# Nanobody binding to a Streptomyces methyltransferase domain protein

The covered surface is mostly loops, where exposed tryptophans, tyrosines and a phenylalanine lie among charged residues, with a helix along one edge. It belongs to a methyltransferase type 11 domain-containing protein from Streptomyces, and the binder is a nanobody (VHH). All structures and outcomes here reflect a computational model's reading of the interface, not an experiment.

Target sequence: MTPRYLRNPGEPVYDVDARRYVDVTDARADADLHDVFTDIYRTNRWGSDETRSGPGSELQRMKRVMAQISELVRELGVRSVLDAPCGDFNWMRYVDLHGADYLGGDVVAELVESNRARYRSPGRDFQLLDFTAQPVPRVDLILCRDALVHFSYQHVVEALTRFRESGSRYLLTTTFFGTPANTDILTGWWRPINLRLAPFGLPEPLRVIGDDESDDFYEDKALALWDLGQIPARFPGYEPAAAESGSLGA

Starting nanobody: EVQLAESGGGLVEPGGSLRLSCAASGRLFGFYRVGWGRQAPGKQRELVATIEIGGGTKYVDSVKGRFTISRDNAKNTVYLQMNSLKPEDTAVYYCNAKSMGPPAKGVDSWGQGTQVTVSS

Computed backbone of the complex, before any changes:
Amino acid sequence: MTPRYLRNPGEPVYDVDARRYVDVTDARADADLHDVFTDIYRTNRWGSDETRSGPGSELQRMKRVMAQISELVRELGVRSVLDAPCGDFNWMRYVDLHGADYLGGDVVAELVESNRARYRSPGRDFQLLDFTAQPVPRVDLILCRDALVHFSYQHVVEALTRFRESGSRYLLTTTFFGTPANTDILTGWWRPINLRLAPFGLPEPLRVIGDDESDDFYEDKALALWDLGQIPARFPGYEPAAAESGSLGA
Amino acid sequence: EVQLAESGGGLVEPGGSLRLSCAASGRLFGFYRVGWGRQAPGKQRELVATIEIGGGTKYVDSVKGRFTISRDNAKNTVYLQMNSLKPEDTAVYYCNAKSMGPPAKGVDSWGQGTQVTVSS
Repeated sequence: MTPRYLRNPGEPVYDVDARRYVDVTDARADADLHDVFTDIYRTNRWGSDETRSGPGSELQRMKRVMAQISELVRELGVRSVLDAPCGDFNWMRYVDLHGADYLGGDVVAELVESNRARYRSPGRDFQLLDFTAQPVPRVDLILCRDALVHFSYQHVVEALTRFRESGSRYLLTTTFFGTPANTDILTGWWRPINLRLAPFGLPEPLRVIGDDESDDFYEDKALALWDLGQIPARFPGYEPAAAESGSLGA
Repeated sequence: EVQLAESGGGLVEPGGSLRLSCAASGRLFGFYRVGWGRQAPGKQRELVATIEIGGGTKYVDSVKGRFTISRDNAKNTVYLQMNSLKPEDTAVYYCNAKSMGPPAKGVDSWGQGTQVTVSS
């Protein structure tokens, strides 16, 4: 089995058994996104008591965003949507996709299984998906909300690379345009990220949807739309690994 | 987990200045969102300033332009420079660190507090 996740030199490793980060000079084990985010989900460490997907998923705060996503799907003629990560599917079930097919992806198997049991229907399905490591399904629109802010630079690059390689047309994803400089983190942590700044350097987005959560000083939070053909194919200093050939089934 | 120890409080005249310091411990402190809260007599503790790991700062309106938060990750230290102090700023000031990752994301750590008194 070839290691997929590449850590920066000297970066500590999350030990799921000890439930803490440790310095390991001999270990080559990477933190698997599945292990990290499953542990967070099971312990409710996102800080949302109602969804375990995080405070940004609360339905009452999403009404404006939901309407703007629905309008965007219509205006762009989107016929297929990948929602990755889909979380508990708390808010997207209320978004009118105008007949577009929906696929929810997540690394947390328990969420995928629950969503399939509760919400699967014609034109709507869910699957286990690590979009940093696995081939991403080809769709018209990838929605990636509140995810990259939890990723190290390397994992952000992996995700953007898999999105671009999928052959999908559009990416709608979280960014904070007021953030003056990016900072790297350990995957599983959180910080605002400005995708237009180094090391990512994405161009001006096609559209911007306000996604602010005024209670926490993050009024610059947005969902921004890019054509995937316009995002960089390479990120100097951060080379993606080859995508894994993996099962996408739960 | 982090441990926080404040210093720099004291008695000051209106219009004066104080600089609070917070010494932090913990191997991942550099990834925490840090801040300063205060608790005036008879009131609940409230955050008044925060600073993200990347240096972005936020302030409540009552202290904007007068208070400046900063951090020095190499020294594991957080500062609050308080200028143009008013009697309304009288409170116990607490250093705050919020974990933004596992295992305890969202959990706040607070220091012991340092008294700031602004007397006319």

Numbering is sequential along each chain, with no antibody scheme. Mutations are always in the binder, and each mutant is built on and compared with the current lead, initially the starting nanobody.

## CDR1 and the Tyr21 edge

The first mutant combines arginine 27 to isoleucine with glycine 101 to threonine. Arg27 hydrogen-bonds to the backbone of target Tyr21 and pairs with Asp23, while Gly101 skims target Gly188 and Trp189. The pair is predicted to be very damaging. No reliable complex emerges, though isoleucine clearly cannot supply arginine's polar bonds.

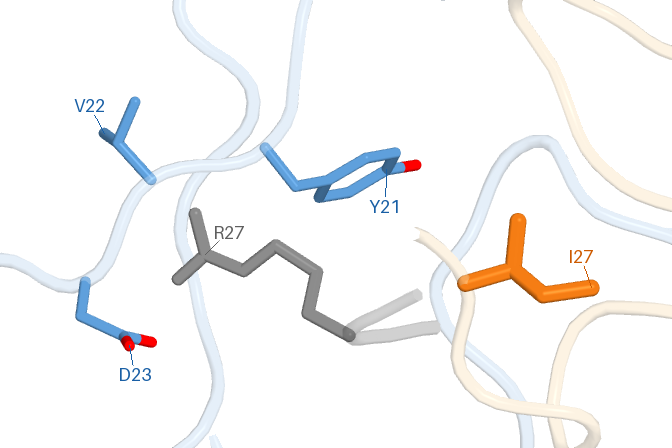
Arginine 27 to isoleucine near target Tyr21 and Asp23, with the old side chain gray, the new one orange and the target blue. Here and below, any dashes link polar atoms that lie close in one sampled model; some don't hold up in repeat predictions, and the text doesn't count them.

Arginine 27 to valine alters the same contacts, alongside arginine 33 to asparagine, at a residue hydrogen-bonded to target Tyr218. Predicted binding is greatly reduced, and the placement is uncertain. Losing either long, charged side chain could be responsible.

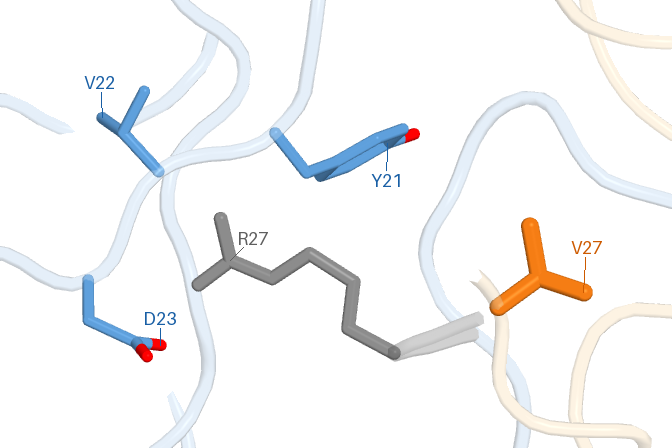
Arginine 27 to valine beside target Tyr21, Val22 and Asp23.

## The Trp189 and Phe217 patches

Phenylalanine 31 to alanine trims a ring resting on target Ile185, Leu186 and Trp189. With it comes lysine 58 to arginine, where lysine lies against target Phe217 and bonds to its backbone. This mutant is predicted to improve binding and becomes the current lead.

Ala31 retains only Trp189. Arg58 keeps lysine's contacts and adds a hydrogen bond to target Thr179, stacking against Tyr218 and a salt bridge to Asp220. The binder shifts, bringing its Arg33 to target Asp216 and its Leu47 to Phe217. Arginine's broad, multiply bonding tip plausibly helps, although the smaller Ala31 may permit the shift.

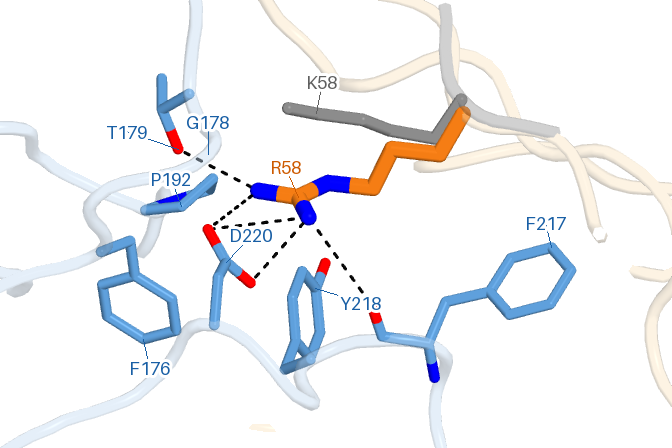
Lysine 58 to arginine among target Thr179, Phe217, Tyr218 and Asp220.

Next come leucine 28 to aspartate, glycine 56 to tyrosine and glycine 101 to alanine. Leu28 and Gly56 have no stable partner in the current lead, and Gly101 only brushes target Gly188 and Trp189. The combination is predicted to be advantageous, so all three are carried forward.

Asp28 hydrogen-bonds to target Asn8, despite Glu11's like charge nearby. Tyr56 covers target Pro180 and bonds to the Gly178 backbone, and Ala101 meets Trp189. As the binder resettles, its Lys105 bonds to target His150 and the Gly188 backbone. Filling unused positions probably helps, but their shares are unresolved.

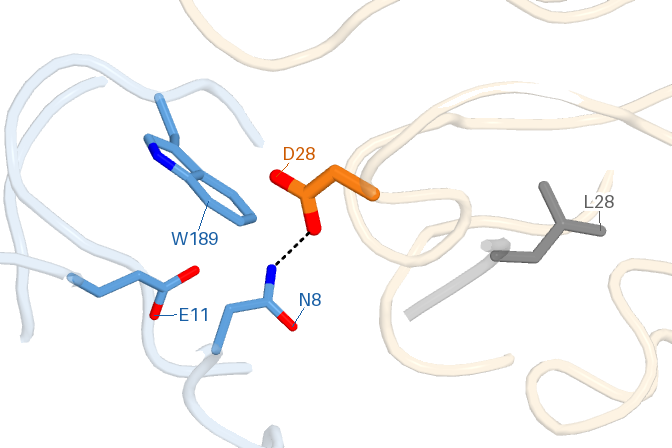
Leucine 28 to aspartate near target Asn8, Glu11 and Trp189.

## CDR2, CDR3 and the acidic loop

Arginine 58 to glutamate, tyrosine 59 to arginine and lysine 98 to arginine affect, respectively, the network around target Asp220, a glancing contact with Phe217 and a salt bridge to Asp216. They are predicted to impair binding severely. Glu58 merely lies against Phe217, Arg59 still grazes it, and Arg98 pairs with target Asp215. Binder Arg33 loses its bonds. Glutamate probably suits this acidic loop poorly.

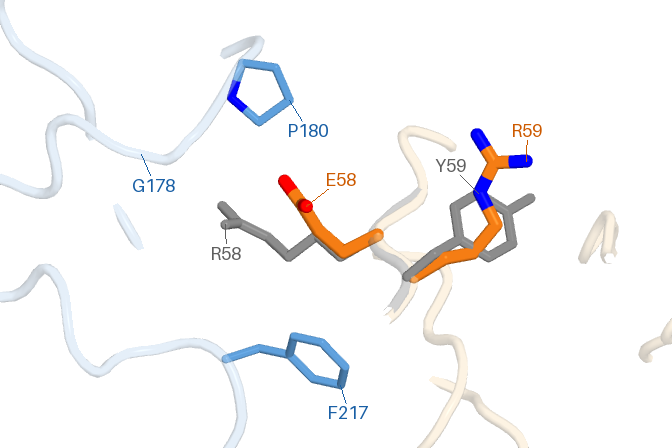
Arginine 58 to glutamate and tyrosine 59 to arginine, with target Gly178, Pro180 and Phe217.

Glutamate 52 to phenylalanine replaces a residue that rests on target Pro192 and Tyr218 and hydrogen-bonds to the latter. Proline 102 to serine replaces one lying over target Gly188 and Trp189. Predicted binding falls sharply, without a dependable structure. Phenylalanine cannot make that hydrogen bond, and serine may loosen CDR3.

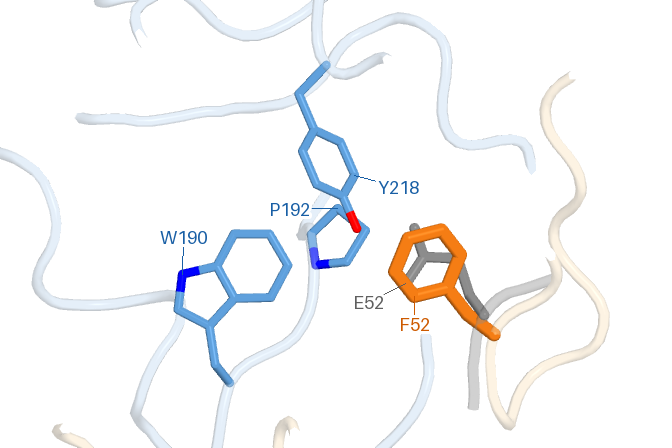
Glutamate 52 to phenylalanine beside target Trp190, Pro192 and Tyr218.

Another mutant takes threonine 50 to phenylalanine, tyrosine 56 to leucine and alanine 101 to phenylalanine. The old residues contact target Phe217, Gly178 and Pro180, and Trp189, respectively. The set is predicted to be highly damaging. Its geometry is unresolved, but rings may crowd sites fitted by small residues, and leucine lacks tyrosine's hydroxyl.

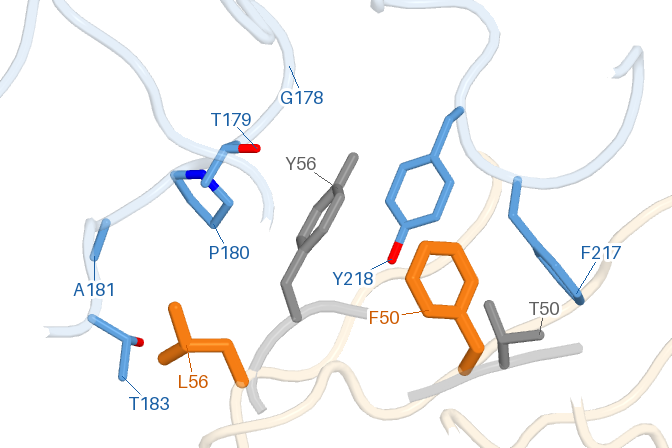
Tyrosine 56 to leucine and threonine 50 to phenylalanine, with target Gly178, Pro180 and Phe217.

Glutamate 52 to proline, tyrosine 56 to lysine and proline 102 to alanine alter contacts with target Tyr218, Pro180 and Trp189, respectively. Predicted binding is much reduced. The model cannot settle on a complex; moving prolines into and out of loops might distort them.

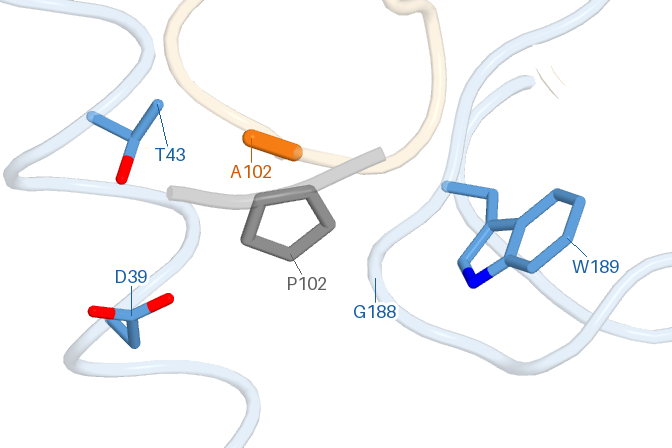
Proline 102 to alanine near target Thr43, Gly188 and Trp189.

Arginine 58 to leucine revisits the Asp220 partner, together with proline 103 to isoleucine and lysine 105 to threonine. Pro103 skims target Thr43, while Lys105 lies along Thr43, Trp189 and Trp190 and bonds to His150 and Gly188. This is predicted to impair binding greatly. Leu58 touches target Pro180 and Phe217, Ile103 reaches Arg45 and Trp46, and Thr105 keeps only Trp190. The added nonpolar contact apparently cannot replace the lost polar bonds.

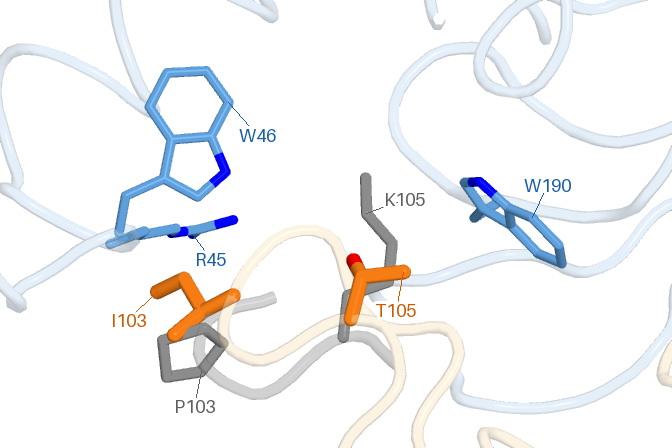
Lysine 105 to threonine and proline 103 to isoleucine, with target Arg45, Trp46 and Trp190.

Within CDR2, glutamate 52 to valine changes the Tyr218 partner, while glycine 54 to aspartate and tyrosine 59 to alanine change faint contacts with target Thr183 and Phe217. A large loss of binding is predicted, with no trustworthy arrangement. Like phenylalanine and proline, valine lacks glutamate's hydrogen-bonding group, a possible common cause.

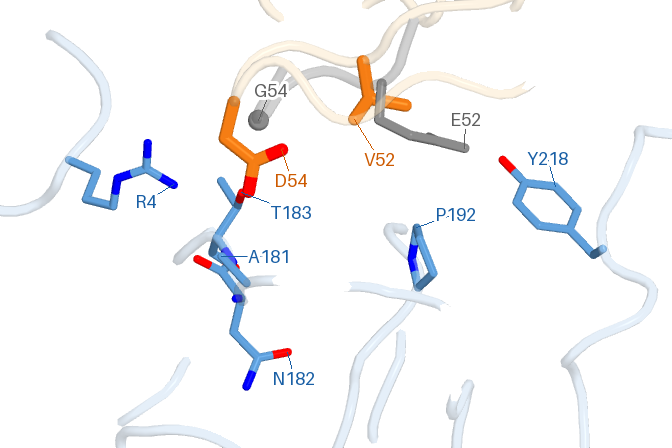
Glutamate 52 to valine and glycine 54 to aspartate, with target Thr183, Pro192 and Tyr218.

Arginine 33 to glycine, glycine 54 to serine and arginine 58 to glutamate come together. The arginines pair with target Asp216 and Asp220, and Gly54 borders Thr183. The mutant is predicted to be severely damaging. Its position is indeterminate, perhaps because both charged anchors are gone.

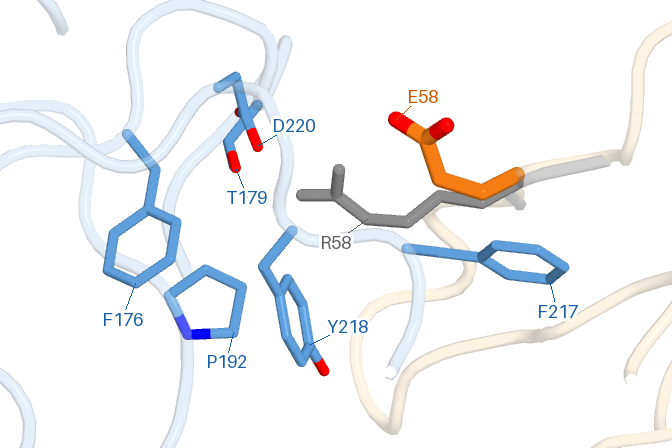
Arginine 58 to glutamate among target Thr179, Phe217, Tyr218 and Asp220.

## The tryptophan loop and its flanks

Aspartate 28 to histidine, arginine 33 to lysine and threonine 50 to tryptophan change the partners of target Asn8, of Asp216 and Tyr218, and of Phe217. Predicted binding drops steeply. His28 moves to target Pro12, Tyr21 and Val22, Lys33 pairs with Asp215, and Trp50 stays on Phe217. Binder Lys98 and Lys105 lose polar bonds as the complex shifts. Charge alone may be insufficient at position 33.

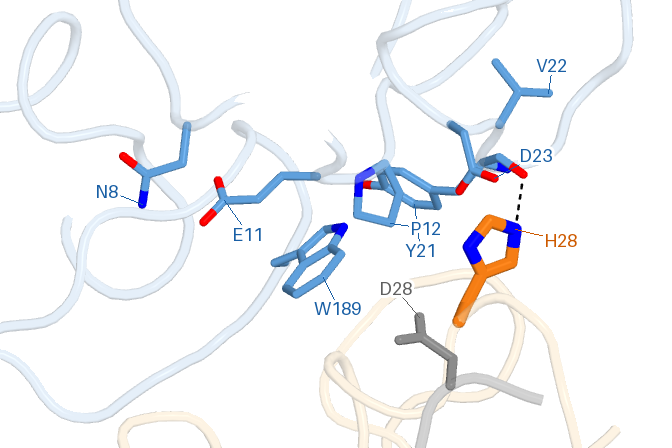
Aspartate 28 to histidine, with target Asn8, Glu11, Pro12 and Tyr21.

Lysine 98 to leucine removes the charge facing target Asp216. It accompanies methionine 100 to glutamine, where methionine rests on target Trp190 and bonds to it backbone to backbone. The pair is predicted to impair binding heavily. Gln100 still engages Trp190, but Leu98 finds no lasting partner and binder Arg33 also leaves Asp216, suggesting that the two positive residues cooperate.

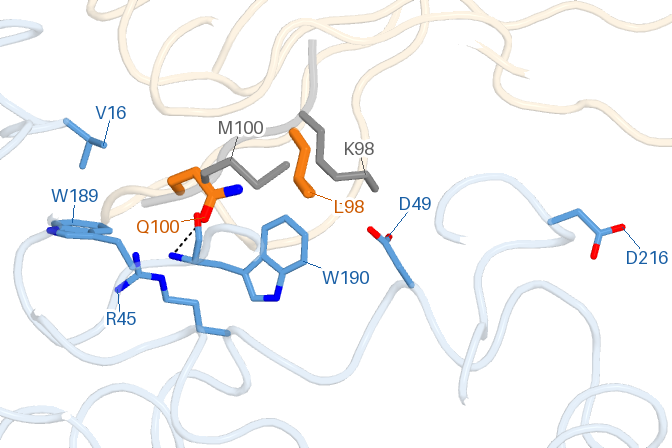
Methionine 100 to glutamine and lysine 98 to leucine, with target Trp190 and Asp216.

Methionine 100 to glutamine, at Trp190, is also paired with aspartate 28 to leucine, at the residue bonded to target Asn8. Predicted binding is reduced, though less drastically. Gln100 preserves methionine's contacts, Leu28 just brushes target Tyr21, and binder Lys105 loses its hydrogen bonds. Either mutation could contribute; the milder loss hints that removing Lys98 mattered in the previous mutant.

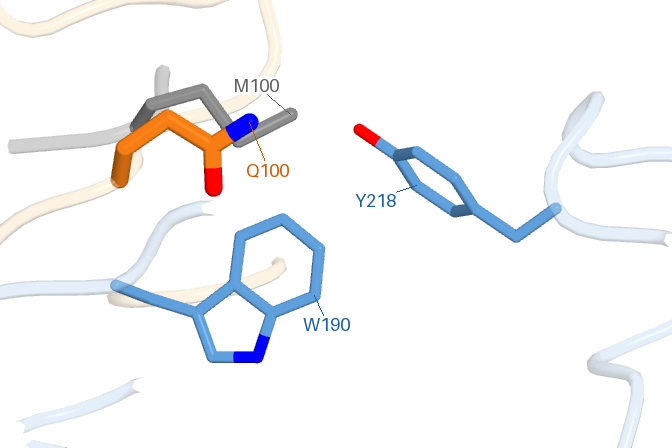
Methionine 100 to glutamine beside target Trp190 and Tyr218.

Arginine 33 to lysine, glycine 54 to serine and methionine 100 to glycine affect contacts with target Asp216 and Tyr218, Thr183, and Trp190, respectively. These are predicted to be very damaging, leaving no credible docking. Glycine offers no side chain to cover Trp190, and lysine has fewer hydrogen-bond donors than arginine, so both are plausible causes.

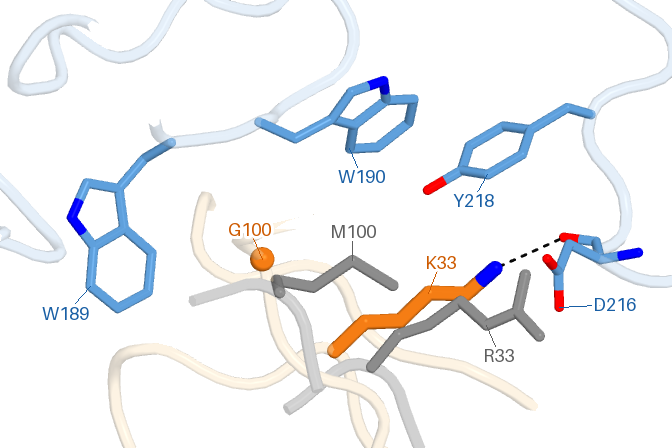
Arginine 33 to lysine and methionine 100 to glycine, with target Trp190, Asp216 and Tyr218.

Glycine 30 to arginine, isoleucine 53 to methionine and glycine 54 to arginine replace residues that graze target Trp189, rest on Arg191 and skim Thr183, respectively. Predicted binding is far weaker. Arg30 and Met53 make only slight contact, with target Tyr21 and Trp189, while Arg54 bonds to the Asn182 backbone and lies on Thr183. Binder Lys105 leaves His150, possibly because the added bulk displaces the nanobody.

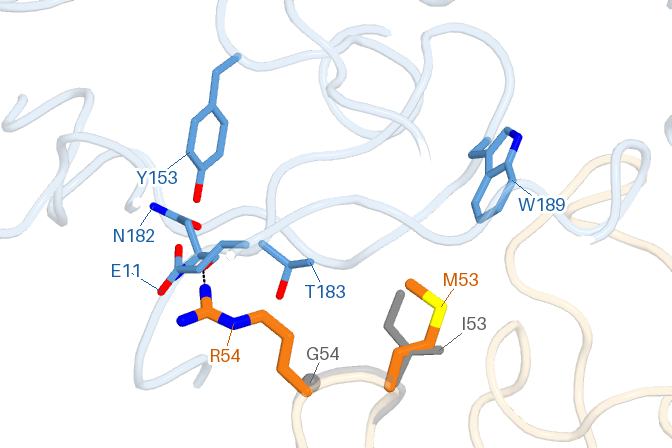
Glycine 54 to arginine and isoleucine 53 to methionine, with target Asn182, Thr183 and Trp189.

## The interface as a whole

The best design is the fourth mutant, carrying Asp28, Ala31, Tyr56, Arg58 and Ala101. Its predicted binding is much improved over the start, with moderate confidence in the modelled interface.

Final nanobody: EVQLAESGGGLVEPGGSLRLSCAASGRDFGAYRVGWGRQAPGKQRELVATIEIGGYTRYVDSVKGRFTISRDNAKNTVYLQMNSLKPEDTAVYYCNAKSMAPPAKGVDSWGQGTQVTVSS

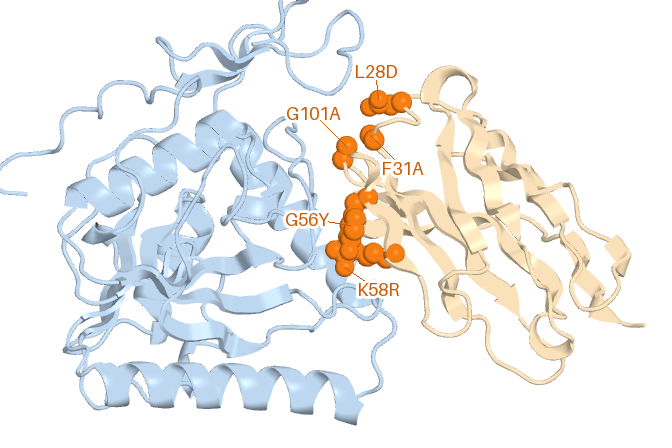
The final complex, with the target pale blue, the binder pale orange and the changed side chains as orange spheres.

No mutation is tested alone, so these preferences are inferred. The predictions favor positive residues facing the target's acidic loop: binder Arg33 and Lys98 at Asp216, and Arg58 at Asp220. Binder Glu52 bonds to target Tyr218, Tyr56 covers Pro180, and Leu47, Thr50 and Val60 surround Phe217.

At target Trp189, they favor compact binder residues (Ala31, Ala101 and Pro102), with Met100 on Trp190 and a long Lys105 reaching His150. The predictions weigh against acidic or nonpolar residues at binder position 58, nonpolar ones at 52, shorter ones at 33, large rings at 50 and 101, and side chains added to Gly54.